# Editing a nanobody against a PemK/MazF family toxin

The starting design is a 121-residue nanobody (VHH) that lies against a type II toxin-antitoxin system PemK/MazF family toxin from Janibacter melonis, using all three CDR loops and part of its framework. No binder described here has been made or tested, and both the structures and the binding effects are computed.

Target sequence: MSTGEVVWAWVPFEEDHRRGKDRPALVIGADGPWLLGLPMTSQDHDLDEAQERRAGRQWVDVGSGDWDRRRRRSEARLDRVVRLDPARVRRAGGTVDRAAYDAVLVALGAVRRGEPYDDDPV

Starting design: QVQLVETGGGSVQAGDSLTLSCAASERTENFWYLGWYRQVPGKEREPVAALWRIFPNPNYADSVEGRFTISRDNAKNTMYLRMSSLKPEDTAVYYCAALKILGSGGVDFYWGQGTQVTVSS

The predicted pose of the binder on its target:
């Protein structure tokens, strides 16, 4: 299995799954016929860090790569695993470094022990 | 310009088996994703079975796992969905689908025209 693949795909908003936007997502596996991914964001487009902590969101630095035209440092969200519809994949985003990907998997295991995955992308 | 053509749909009784075929106009090895979706009238298309380049085994929706098998024959550029133990709730239009990653990093996603499967009690 390839490691660290990033895809740009439509990711529903947590508060209203009928709405969403295209975001890079780090592929971590599959759930049936859907991909499982961690939404990513760049440092320049990060949400208010204090607001993120108050909401309980956890992010991990994944470095920079082809998923961002400006190659800005990016973070993957550990507390929300999203099911991604293959038909809503927009482009390939390159790969995250092996070391960063392994760190993501370790951190994900610590954060998400036994939790169900997020809603489907519909 | 990839074309996908489904065949094999039809009307059957609950408990029967049916195999769908999807012929592609280019090599099936060229696709990062191959799969089947289905659509019940009034609902959105939903994926039911997937072959991923990056995963070694096929993946299935819970509602069909153990009853449906996706496979491909690369020599014929054809993908299959073998459906067994069919239930009335499997009644839908079935679409084959493929995702190709281009050299630029862009993607093309292709649909077949759909084939109707009807399962009577």
């Amino acid at each position: 299995m390839s490691t660290g693949e990033v895809v740009w795909a439509w990711v529903p908003f947590e508060e209203d799954h009928r709405r969403g936007k295209d975001r890079p997502a780090l592929v971590i596996g599959a759930d049936g016929p859907w991909l499982l991914g961690l939404p990513m964001t760049s440092q320049d487009h990060d949400l208010d860090e204090a607001q993120e902590r108050r909401a309980g969101r956890q992010w991990v630095d994944v470095g920079s790569g082809d998923w961002d035209r400006r190659r800005r440092r990016s973070e993957a969200r550990l507390d929300r695993v999203v099911r991604l519809d293959p038909a809503r994949v927009r482009r390939a985003g390159g790969t995250v470094d092996r070391a960063a990907y392994d760190a993501v998997l370790v951190a994900l295991g610590a954060v998400r022990r036994g939790e169900p995955y997020d809603d489907d992308p519909v | 310009q990839v074309q996908l053509v489904e065949t094999g749909g039809g009307s059957v009784q609950a408990g029967d088996s049916l195999t769908l075929s999807c012929a592609a106009s280019e090599r099936t090895e060229n696709f990062w994703y191959l799969g089947w979706y289905r659509q019940v009238p009034g609902k959105e298309r939903e994926p039911v079975a997937a072959l991923w380049r990056i995963f070694p085994n096929p993946n299935y929706a819970d509602s069909v796992e153990g009853r449906f098998t996706i496979s491909r024959d690369n020599a014929k550029n054809t993908m299959y969905l073998r459906m067994s133990s069919l239930k009335p709730e499997d009644t839908a239009v079935y679409y084959c689908a493929a995702l190709k990653i281009l050299g630029s990093g862009g993607v093309d996603f292709y649909w077949g025209q759909g084939t109707q499967v009807t399962v009577s009690s």

Numbering is sequential along each chain and follows no antibody scheme. The binder's CDR2 and nearby framework cover the target from Gly29 to Leu35, while Trp32 in CDR1 hydrogen-bonds to target Glu5. Binder Tyr33, Tyr37, Phe109 and Trp111 gather around target Asp85, Pro86 and Ala87, and CDR3 runs beside target Val89 to Ala92. Every edit is to the binder, and each round starts from the best design so far.

## Round 1: F55L

Phe55 in CDR2 packs against target Gly29, Ala30 and Leu35, and is replaced by leucine. Compared with the starting design, the variant is predicted to bind worse, so it is set aside.

Leu55 retains only Ala30. Leucine is still hydrophobic, but probably lacks the reach and flat face with which a ring covers this strand surface.

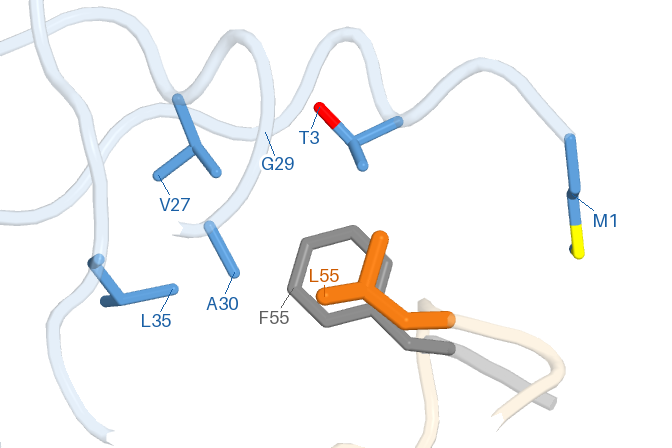
F55L is shown with target Gly29, Ala30 and Leu35, with the old side chain in gray, the new one in orange and target residues in blue. Each close-up shows one of several predicted models, with close polar atoms joined by dashes; some don't hold up in repeat predictions, and the text doesn't count them.

## Round 2: I54Y

Ile54 in CDR2, which rests on Ser2 at the target's N-terminus, becomes tyrosine. Predicted affinity for the target decreases sharply, and Ile54 stays.

The variant cannot be placed reliably on the target, so its contacts are unknown. A large, rigid ring may be hard to fit beside the N-terminal segment.

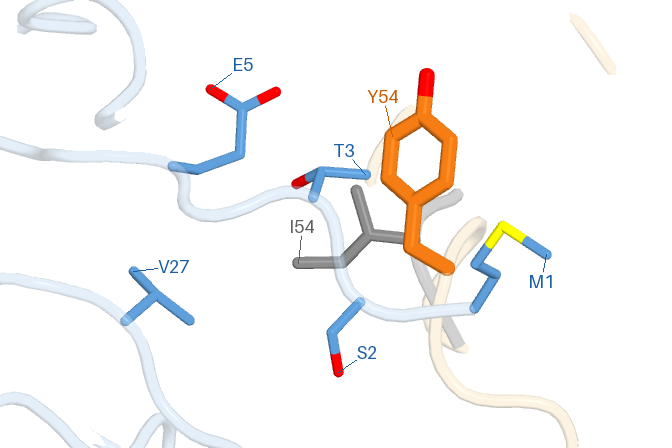
I54Y is shown with target Met1, Ser2, Thr3, Glu5 and Val27.

## Round 3: A50W

Ala50 in CDR2 lies against target Pro33 and is changed to tryptophan. In the prediction, A50W seems to diminish affinity greatly, and it is discarded.

No dependable binding arrangement emerges. Since a methyl group already reaches Pro33, there is probably too little room for an indole.

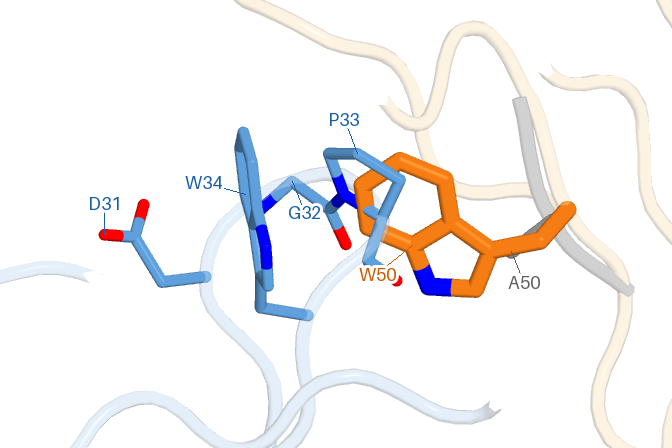
The A50W variant is overlaid on the earlier design's pose, beside target Asp31, Gly32, Pro33 and Trp34.

## Round 4: G105R

Gly105 in CDR3, whose backbone hydrogen-bonds to that of target Ala92, becomes arginine. Following this edit, the complex is predicted to be less stable, and glycine is retained.

Arg105 finds no lasting partner, and a backbone hydrogen bond appears instead between binder Val107 and target Arg90. The loop may settle differently, perhaps because a positive charge suits this arginine-rich stretch poorly.

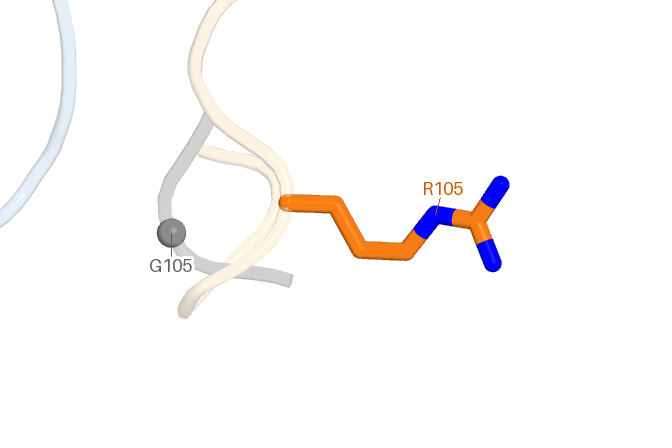
G105R is shown with the old binder overlaid on the new pose, and no target residue is near enough to draw.

## Round 5: F55Y, L99F and V107I

Phe55, on target Gly29, Ala30 and Leu35, gains a hydroxyl. In CDR3, Leu99, on target Val89, becomes phenylalanine, and Val107, along target Val89, Arg90 and Arg91, becomes isoleucine. The variant's predicted affinity is lower than that of the best design so far, and none of the edits is kept.

Tyr55 hydrogen-bonds to the backbone of Gly29 and still touches Gly29 and Ala30, but loses Leu35. Phe99 and Ile107 keep their predecessors' partners. The new polar bond may not repay the lost packing, though the three effects cannot be separated.

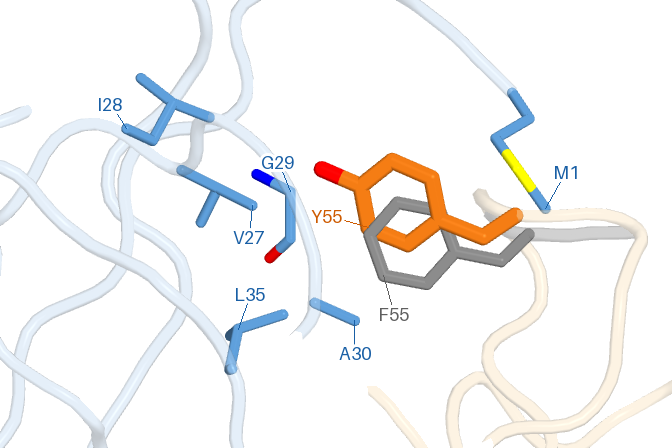
F55Y is shown with target Val27, Ile28, Gly29, Ala30 and Leu35.

## Round 6: W52M, I54D and V107M

Trp52 in CDR2, which bridges target Leu35 and Pro86, becomes methionine. Ile54, on target Ser2, becomes aspartate, and Val107, along target Val89 to Arg91, becomes methionine. Binding is expected to decrease relative to the best design so far, which stands.

Met52 meets target Ala30, Pro33 and Leu35 but gives up Pro86, while Asp54 only grazes Ser2 and Thr3. Met107 reaches target Val7, Val89, Arg91 and Ala92. Binder Trp32 gains target Val27, Phe55 trades Ala30 for Val27 and Ile28, and Leu99 leaves Val89. Losing the ring at 52 or adding a charge at 54 could be costly, but neither is isolated here.

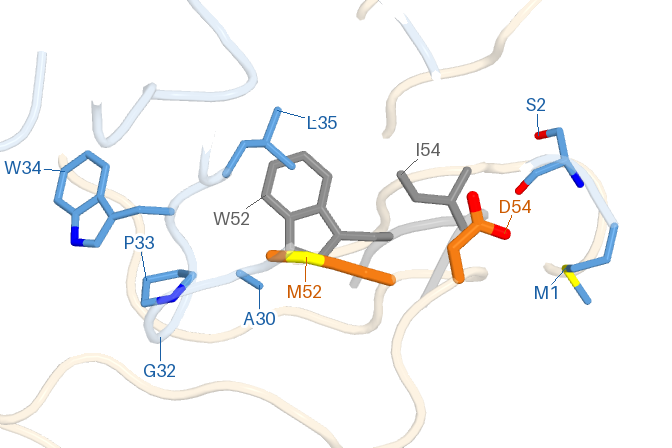
W52M and I54D are shown with target Ser2, Ala30, Pro33 and Leu35.

## Round 7: Y33R, V107P and F109L

Tyr33 in CDR1, on target Pro86, becomes arginine. Val107, along target Val89 to Arg91, becomes proline, and Phe109 in CDR3, on target Pro86 and Ala87, becomes leucine. Against the best design so far, predicted binding is judged far worse, and the set is dropped.

The variant's position on the target is too uncertain to read contacts. Two rings leave Pro86 at once, and proline restricts the CDR3 backbone; any of these changes could contribute.

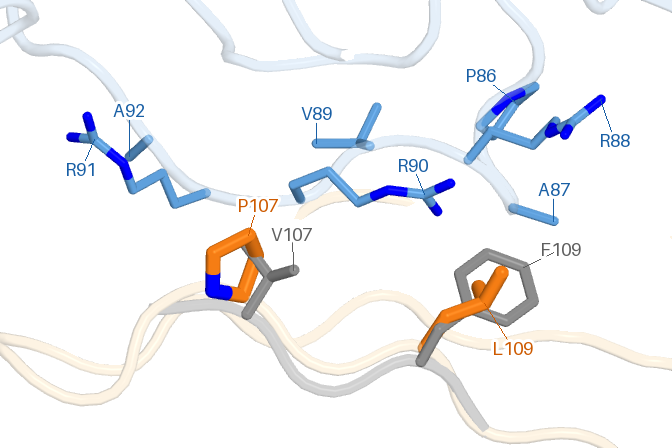
V107P and F109L are shown with the variant overlaid on the earlier design's pose, beside target Pro86 to Ala92.

## Round 8: Y33W

Tyr33, packed against target Pro86, is exchanged for tryptophan. The variant's computed affinity falls steeply, so tyrosine remains.

Trp33 also packs against Pro86, and the contacts do not explain the loss. Aromatic character alone appears insufficient here.

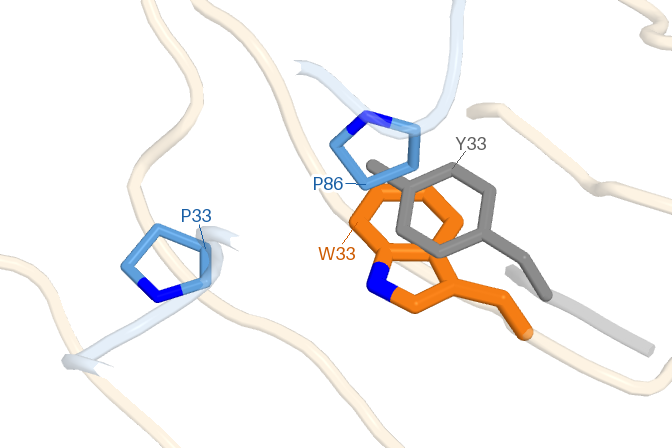
Y33W is shown with target Pro33 and Pro86.

## Round 9: N59L, L99I and G105E

Asn59 in CDR2, against target Gly32, becomes leucine. Leu99, on target Val89, becomes isoleucine, and Gly105, backbone-bonded to target Ala92, becomes glutamate. Together the edits seem to leave predicted affinity about intact, and they are not carried forward.

Leu59 keeps Gly32, Ile99 merely brushes target Pro86 and Val89, and Glu105 has no consistent contact. Binder Trp32 also loses target Leu35. These contacts, including the Ala92 bond, may be dispensable, or the edits may offset one another.

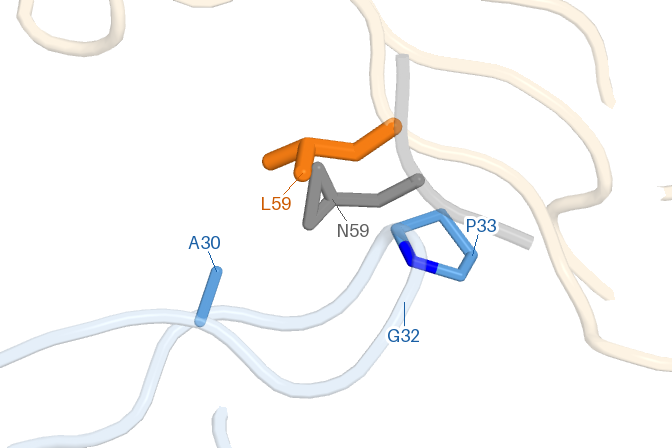
N59L is shown with target Ala30, Gly32 and Pro33.

## Round 10: W32Y, F55Q and G106V

Trp32, which hydrogen-bonds to target Glu5 and packs against Leu35, becomes tyrosine. Phe55, on target Gly29, Ala30 and Leu35, becomes glutamine, and Gly106 in CDR3, just skimming target Arg91, becomes valine. The resulting complex is predicted to be much less stable, and the edits are discarded.

Tyr32 bonds to and rests on Glu5, Gln55 touches Ala30 and bonds to its backbone, and Val106 makes no sustained contact. Binder Trp52 gains target Ala30 and Trp34. Both 32 and 55 have left Leu35, so reduced hydrophobic cover is a plausible cause, though no single edit can be blamed.

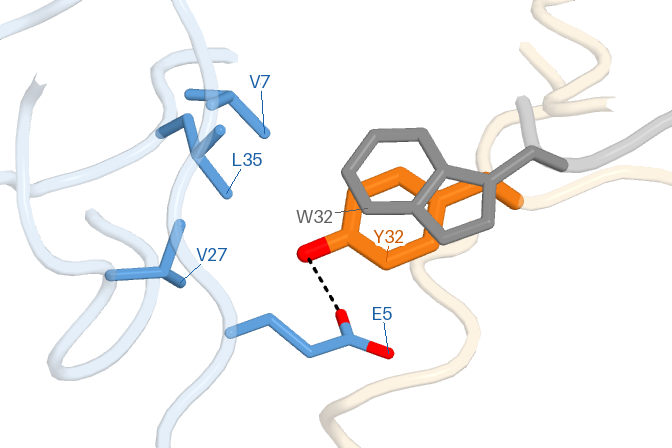
W32Y is shown with target Glu5, Val7, Val27 and Leu35.

## Round 11: F55V

Phe55, on target Gly29, Ala30 and Leu35, is shortened to valine. Predicted affinity is far lower than for the best design so far, and phenylalanine stays.

Val55 touches only Ala30, and a new contact between binder Ile54 and target Val27 does not make up the difference. Valine costs more than leucine, which suggests that this position needs a broad nonpolar surface.

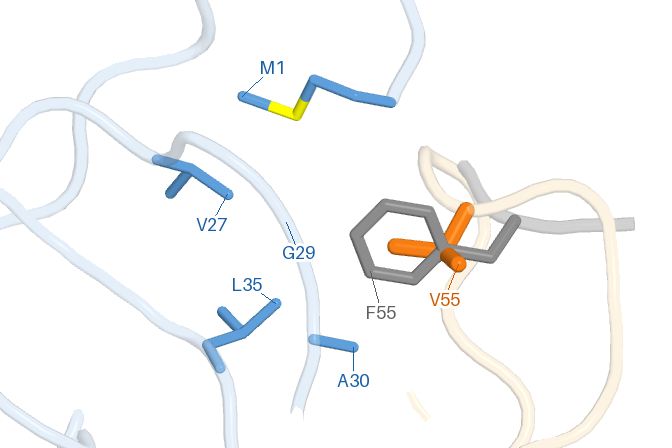
F55V is shown with target Val27, Gly29, Ala30 and Leu35.

## Round 12: W52F

Trp52, between target Leu35 and Pro86, becomes phenylalanine. Binding is expected to increase, and this variant becomes the best design so far.

Phe52 keeps both partners and adds target Pro33. The smaller ring probably nests more closely between the two prolines, while preserving the Pro86 contact that methionine loses.

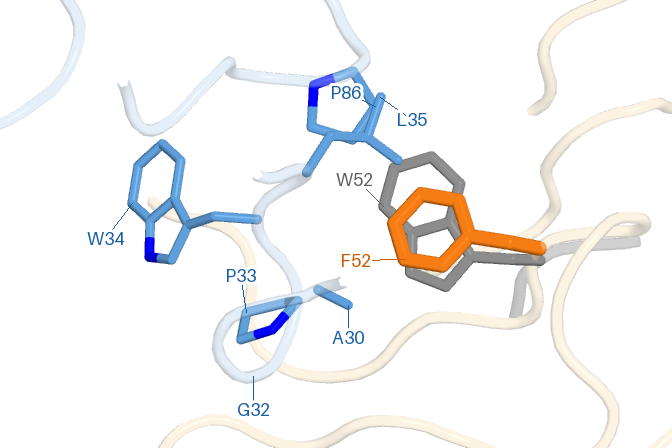
W52F is shown with target Pro33, Leu35 and Pro86.

## Round 13: I54P, G105T and V107L

Ile54, which in the W52F design packs against target Glu5 and Val27, becomes proline. Gly105, backbone-bonded to target Ala92, becomes threonine, and Val107, along target Val89 to Arg91, becomes leucine. Compared with the W52F design, predicted binding is judged better, and all three edits are carried forward.

Pro54 lies only lightly on target Met1 to Thr3, Thr105 preserves the backbone bond, and Leu107 covers Val89, Arg91 and Ala92. Binder Trp32 exchanges its hydrogen bond to target Glu5 for packing on Glu5 and Val27. Phe55 gains Val27 and loses Ala30, and Leu99 leaves Val89. Proline may stiffen CDR2 and leucine may fit the strand better, but similar shifts accompany a predicted loss in round 6, so the gain can be credited only to the set.

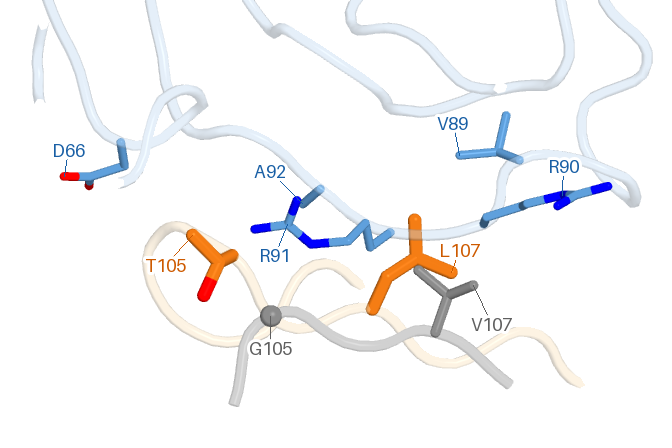
V107L and G105T are shown with target Val89, Arg90, Arg91 and Ala92.

## Round 14: G106K

Gly106, now in faint contact with target Ala92, becomes lysine. Binding is expected to stay roughly level with the best design so far, and the edit is not adopted.

Lys106 is just as peripheral. Binder Ser104 gains a backbone bond to target Gly93 and Pro54 settles on Ser2, while Thr105 loses its bond to Ala92 and Leu107 leaves Val89. These exchanges may roughly cancel.

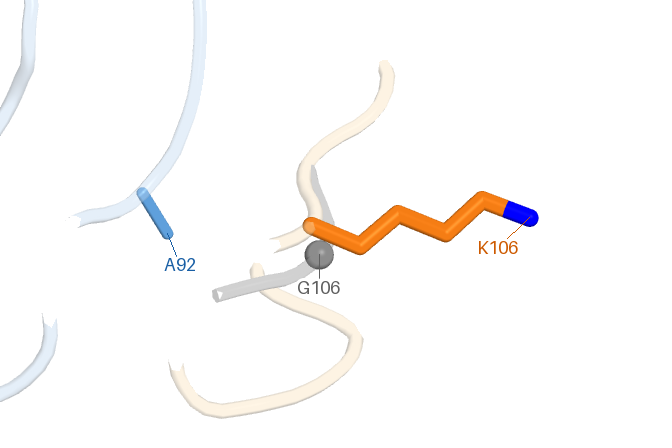
G106K is shown with target Ala92.

## Round 15: D108K

Asp108 in CDR3, which has no persistent contact with the target, becomes lysine. Predicted affinity is essentially maintained, and aspartate is kept.

Lys108 does not engage the target either, which probably explains why reversing the charge matters so little.

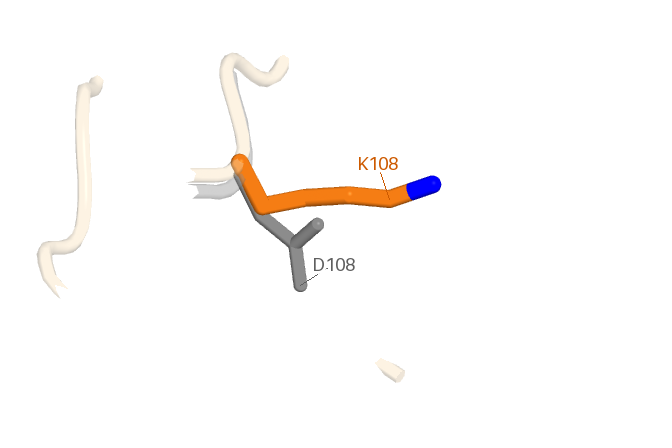
D108K is shown with no target residue near enough to draw.

## The best design overall

The best design comes from round 13 and carries W52F, I54P, G105T and V107L. It is predicted to bind far better than the starting design, and its interface is modelled with confidence.

Final design: QVQLVETGGGSVQAGDSLTLSCAASERTENFWYLGWYRQVPGKEREPVAALFRPFPNPNYADSVEGRFTISRDNAKNTMYLRMSSLKPEDTAVYYCAALKILGSTGLDFYWGQGTQVTVSS

Its contacts include a salt bridge from framework Glu44 to target Arg88. Binder Ser104 also hydrogen-bonds to target Asp66 and pairs backbones with Gly94.

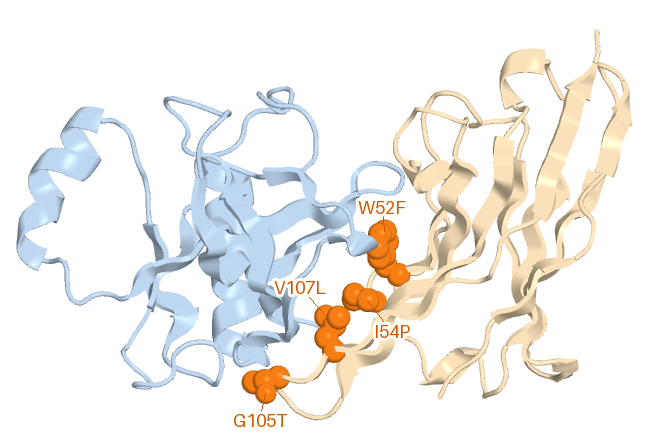
The final complex is shown with the target in pale blue, the binder in pale orange and the side chains that differ from the start as orange spheres.

## What this target wants from a binder

The predictions favor closely sized aromatic side chains over the target's nonpolar surface. Phenylalanine at binder position 52 spans target Ala30, Pro33, Leu35 and Pro86, and phenylalanine at 55 covers Val27 to Gly29. Tyrosine suits 33, against Pro86, and position 50 appears to need a small residue against Pro33. Trp32 and Phe109 are worth retaining, although each is edited only in combination. Tyr37, which hydrogen-bonds to target Asp85 and the Ala87 backbone, is never varied, nor are the other framework contacts.

Proline at 54, threonine at 105 and leucine at 107 are favored as a group, with CDR3 lying along the target strand around Ala92. Positions 106 and 108 tolerate lysine without predicted benefit. The predictions argue against tryptophan at 33 or 50, tyrosine at 54, smaller aliphatic residues at 55 and arginine at 105.